# Designing a nanobody against a Fulvivirga thioredoxin family protein

The target is a thioredoxin family protein from Fulvivirga: MSKFQELINGNKPVLVDFFSSIAGSGRSRDPLLNELKTEMGEKARIVRVNVDNNKHAAFTYGVNGVPTFILFKSGQVQWKHFGKTAKDEVSAILNQFV

The starting nanobody, numbered sequentially, is: QVQLVESGGGSVQAGGSLRLSCAASGVTGKIYKMGWFRQAPGKQREFVAAIRVSGGGTYYADSVKGRFTITRDNAKNTMYLQMDSLKPEDTAVYYCNADVYVRPGYIRVYWGQGTQVTVSS

Every structure and binding effect here is predicted; none is measured.

## CDR1 and the flanks of CDR3

Does swapping the binder's K to R at position 33 improve on the starting sequence? No, the mutant is predicted to underperform. This CDR1 swap keeps the positive charge, and neither version docks reliably enough for contacts to explain the loss.

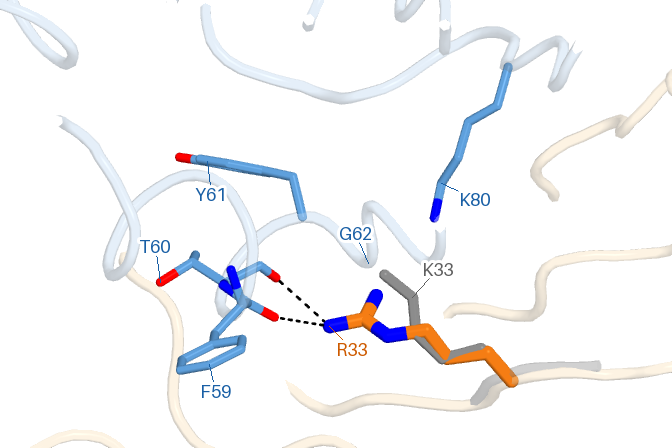
K to R at position 33, old binder laid onto the new pose, with the old side chain gray, the new orange, and target F59, T60, Y61 and K80 blue. The close-ups each come from a single predicted structure, whose polar contacts are dashed; a bond that most other predictions lack is treated as absent in the text.

Is there any benefit from D to W at position 99, R to Q at 103 and R to I at 108? None; the set is a predicted liability. It strips three charges from CDR3, and the binder still has no dependable placement.

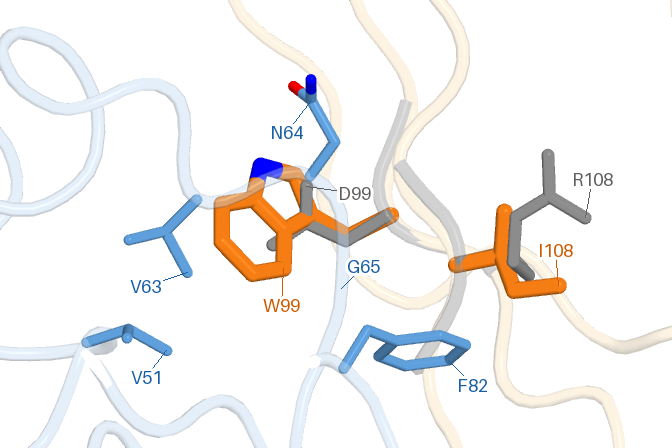
D to W at position 99 and R to I at 108, with target V63, N64 and F82, old binder laid onto the new pose.

Which describes a mutant with Y to M at position 32, D to E at 99 and I to S at 107: stronger or weaker? Weaker, by prediction. With three swaps and no trustworthy contacts, we cannot single out a cause.

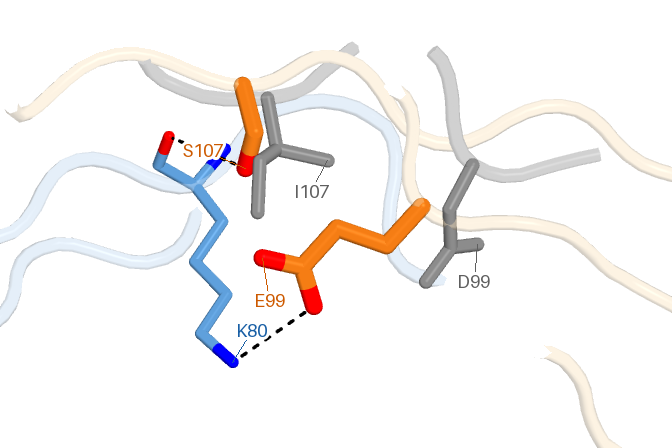
D to E at position 99 and I to S at 107, with target K80.

Is it fair to say that D to T at position 99 beats the parent sequence? No, it is predicted to do worse. An acid disappears from the base of CDR3, but the docking is too uncertain to name a lost partner.

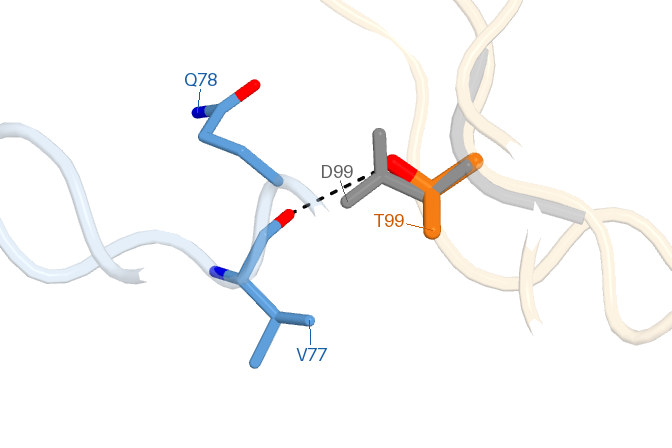
D to T at position 99, with target V77 and Q78, old binder laid onto the new pose.

## Along the CDR3 loop

Do we gain anything from Y to W at position 32 with G to L at 105? No, predicted binding suffers. Both loops take on hydrophobic bulk without finding a convincing site.

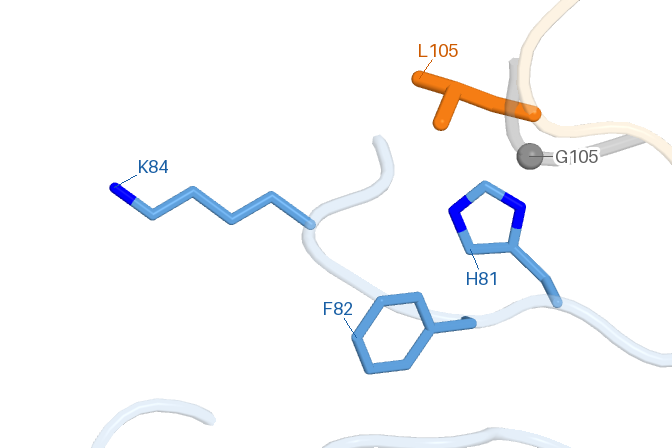
G to L at position 105, with target H81, F82 and K84, old binder laid onto the new pose.

Is binding stronger or weaker with R to T at position 103, R to D at 108 and V to T at 109? Weaker, as computed. CDR3 loses two positive charges and gains a negative one, but its placement remains unresolved, and so does the reason.

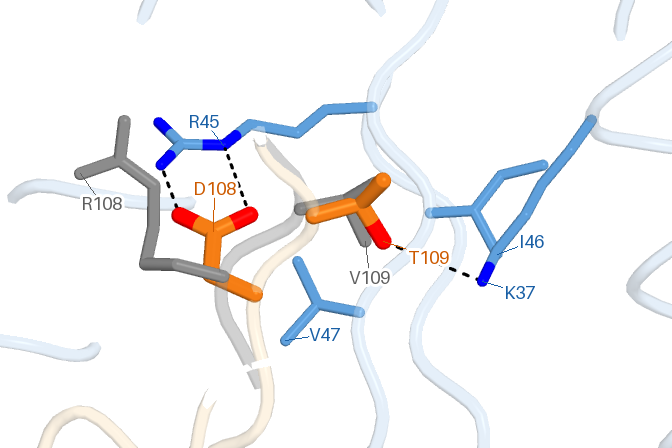
R to D at position 108 and V to T at 109, with target K37, R45, I46 and V47, old binder laid onto the new pose.

Does Y to F at position 106 outperform the parent sequence? No, it is predicted to fall short. The ring stays and only the hydroxyl goes; no reliable contacts tell us why that matters.

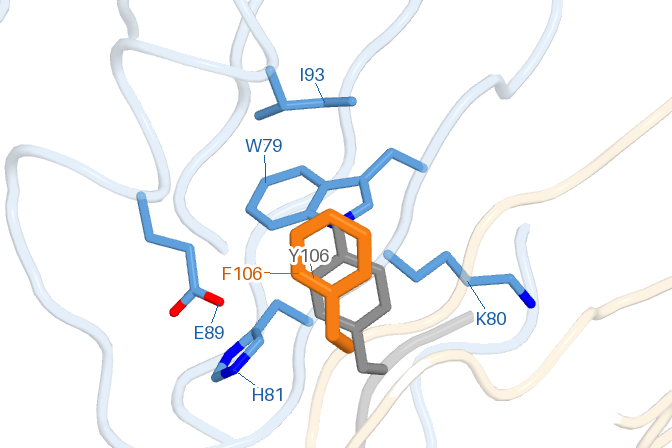
Y to F at position 106, with target W79, H81 and E89.

Is there an advantage in Y to N at position 32, Y to H at 106 and R to V at 108? None; modelled binding declines. Three smaller side chains leave the docking in doubt, and the starting design remains the parent sequence.

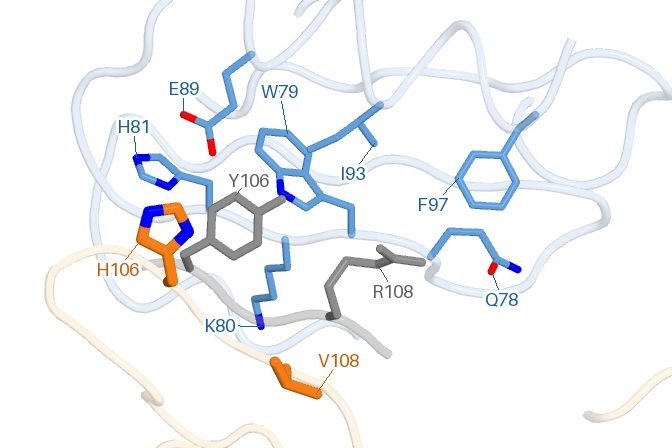
Y to H at position 106 and R to V at 108, with target W79, H81, E89 and F97.

Do V to L at position 102, Y to A at 106 and I to V at 107 make a stronger binder or a weaker one? A stronger one, by prediction, and all three swaps carry forward. Where the parent sequence has no credible placement, CDR3 now lies along a target strand. Binder L102 grazes target W79, binder A106 rests against target H81, and binder V107 forms a backbone hydrogen bond with target K80. A small residue at 106 may let the backbones approach, though no mutant isolates that swap.

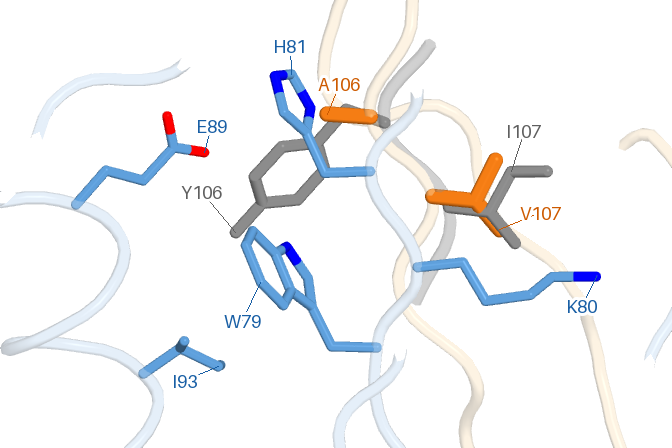
Y to A at position 106 and I to V at 107, with target W79, K80 and H81.

Can we say that K to P at position 30, V to I at 100 and A to F at 106 outdo this new parent sequence? No, the prediction is far worse, and the defined docking is lost. Binder K30 and V100 have no lasting target contacts, whereas A106 touches target H81. A ring at 106 may crowd that spot, but either other swap could disturb the loops.

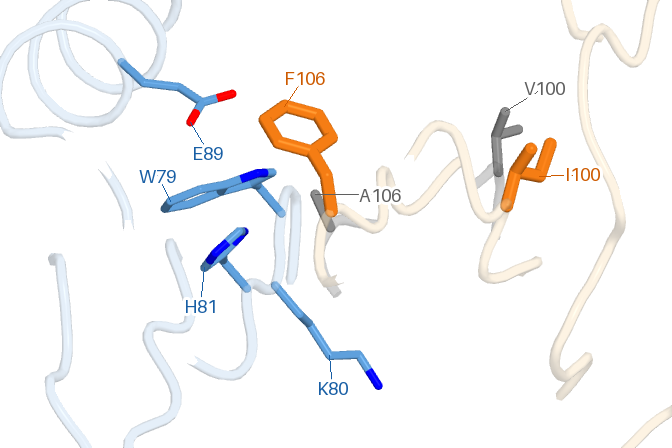
V to I at position 100 and A to F at 106, with target W79, K80 and H81.

## The base and tip of CDR3, and neighbouring CDR1

Any benefit from Y to H at position 32 with D to E at 99? Yes, a predicted benefit, and both join the parent sequence. Position 32 makes no consistent contact before or after. Neither does binder D99, but E99 lies against target K80 and forms a salt bridge, plausibly because glutamate reaches one carbon farther. The pair shares the credit, and E99's earlier appearance in a losing mutant suggests that context matters.

Elsewhere, binder V107 gains packing against target K80 and binder R45 hydrogen-bonds to target Q76. Binder R108 loses its contact with target W79, and binder K33 now sits near the like-charged target K80.

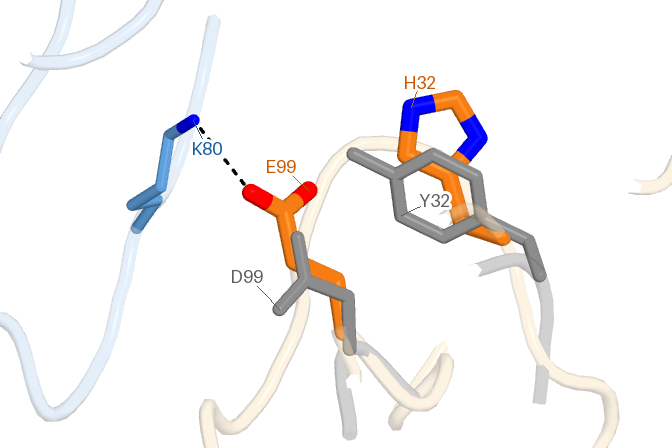
Y to H at position 32 and D to E at 99, with target K80.

Does A to P at position 106 surpass the parent sequence? No, it is predicted to do much worse. Alanine's contact with target H81 gives way to an uncertain placement. Proline restricts the backbone, so it may distort the strand pairing next door at binder V107.

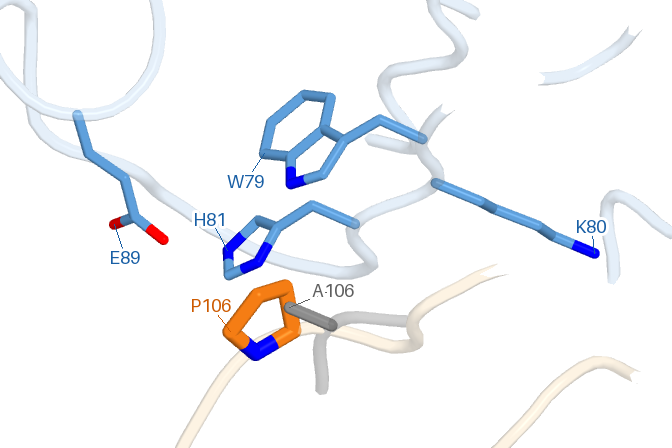
A to P at position 106, with target W79, K80 and H81.

Is anything gained by L to F at position 102, G to T at 105 and V to T at 109? No, they are a large predicted liability, with no reliable docking. In the parent sequence, L102 only brushes target W79, and G105 pairs its backbone with target F82. Binder V109 nestles against target V77 and Q78, bonding to the latter's backbone. Threonine's hydroxyl may suit that packing poorly, though any of the three swaps could be responsible.

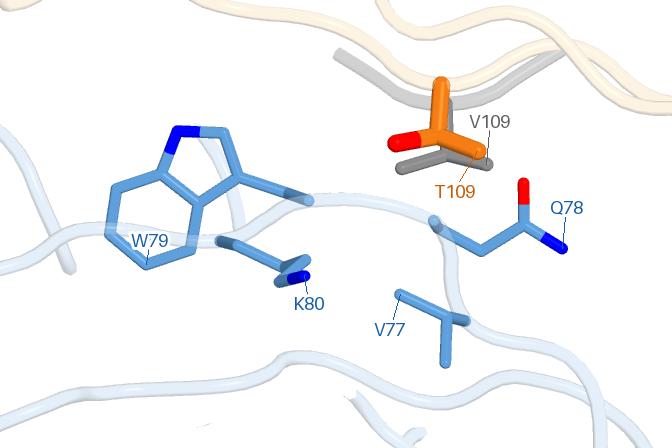
V to T at position 109, with target V77 through K80, mutant laid onto the earlier pose.

Which way does binding go with L to W at position 102, R to T at 103 and V to T at 109? It is predicted to be much weaker, and the placement becomes unclear. Binder R103 hydrogen-bonds to target H81 and forms a salt bridge with target E89, a bridge threonine cannot make. Yet this mutant also shares threonine at 109 and an aromatic at 102 with the previous one, so the cause stays open.

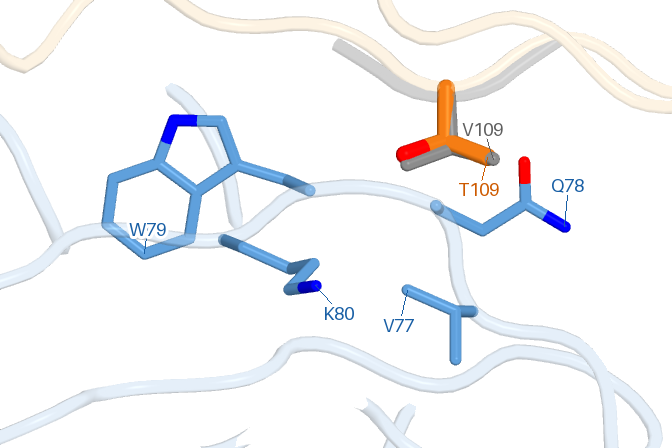
V to T at position 109, with target V77 through K80, mutant laid onto the earlier pose.

Would you say that E to R at position 99 outperforms the parent sequence? It does not; computed binding falls sharply and the docking becomes unreliable. The salt-bridge partner of target K80 turns positive, with binder K33 already close to that lysine. Repulsion is the likely explanation.

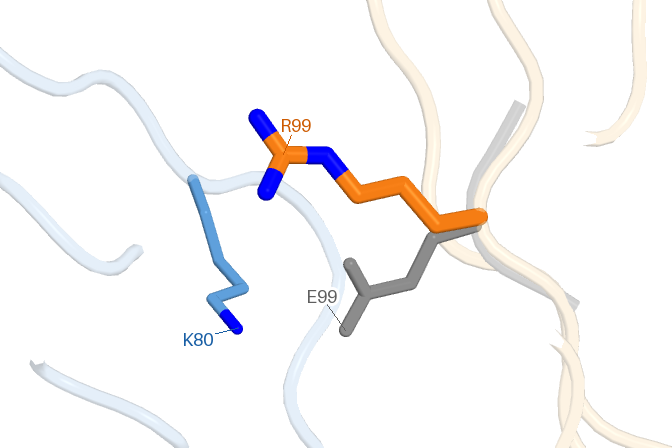
E to R at position 99, with target K80, mutant laid onto the earlier pose.

Does R to G at position 103 with A to P at 106 help? No, it carries a heavy predicted cost and leaves no dependable placement. Both original residues touch target H81, and the arginine also pairs with target E89. Proline is very damaging by itself, so we cannot tell what losing the arginine adds.

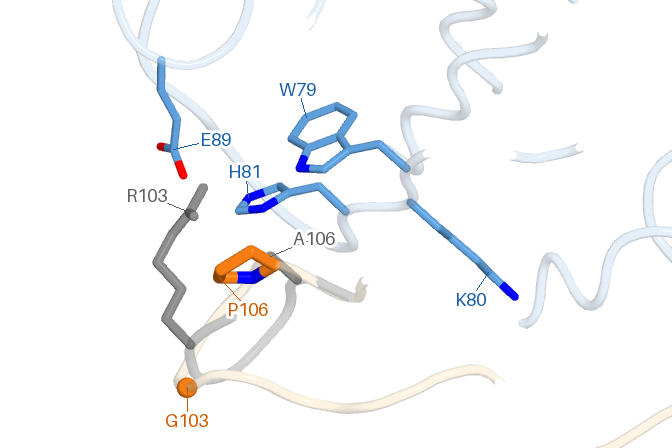
R to G at position 103 and A to P at 106, with target H81 and E89.

Is the mutant with G to N at position 105 a stronger binder or a weaker one? Far stronger, by prediction, and the swap is kept. Asparagine preserves glycine's backbone hydrogen bond to target F82 and adds packing against target H81. Binder V107 gains contact with target F82, while binder R103 and A106 give up their contacts with target H81. The new side chain seems to take over that histidine while leaving the strands paired.

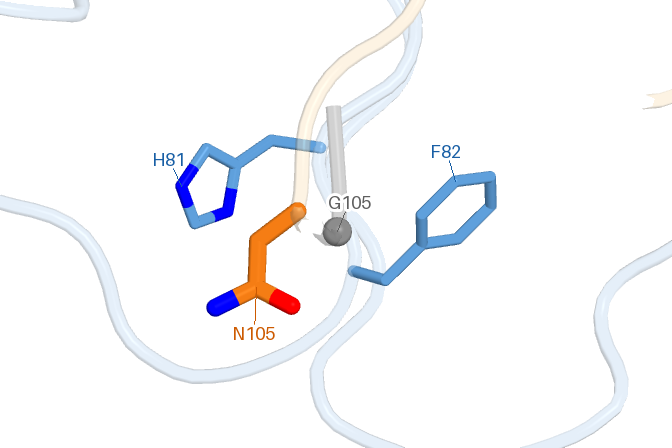
G to N at position 105, with target H81 and F82.

## The whole interface

The best design, predicted to bind far better than the start, carries H32, E99, L102, N105, A106 and V107: QVQLVESGGGSVQAGGSLRLSCAASGVTGKIHKMGWFRQAPGKQREFVAAIRVSGGGTYYADSVKGRFTITRDNAKNTMYLQMDSLKPEDTAVYYCNAEVYLRPNAVRVYWGQGTQVTVSS

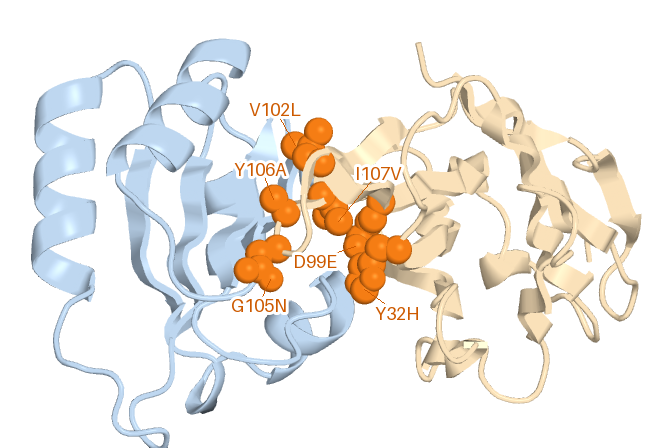
The final complex, target pale blue and binder pale orange, with side chains that differ from the start as orange spheres.

So what does this target want? The predictions favor a CDR3 that pairs with its strand, with binder N105, V107 and V109 bonding backbone to backbone with target F82, K80 and Q78, respectively. They favor asparagine at 105 against target H81, compact hydrophobic side chains at 107 and 109, a small alanine at 106, and an acid at 99 long enough to reach target K80.

Around that core, binder H32 meets target F82 and binder R108 meets target F97. The nanobody's framework adds contacts that no swap tests: Q44 with target M1, Q5 and N9, F47 with target F59 and T60, and R45 and W111 with target Q76.

The predictions argue most clearly against proline at 106 and arginine at 99. Rings at 102 or 106, threonine at 109 and loss of binder R103 also look unfavorable, though that evidence comes from combined swaps.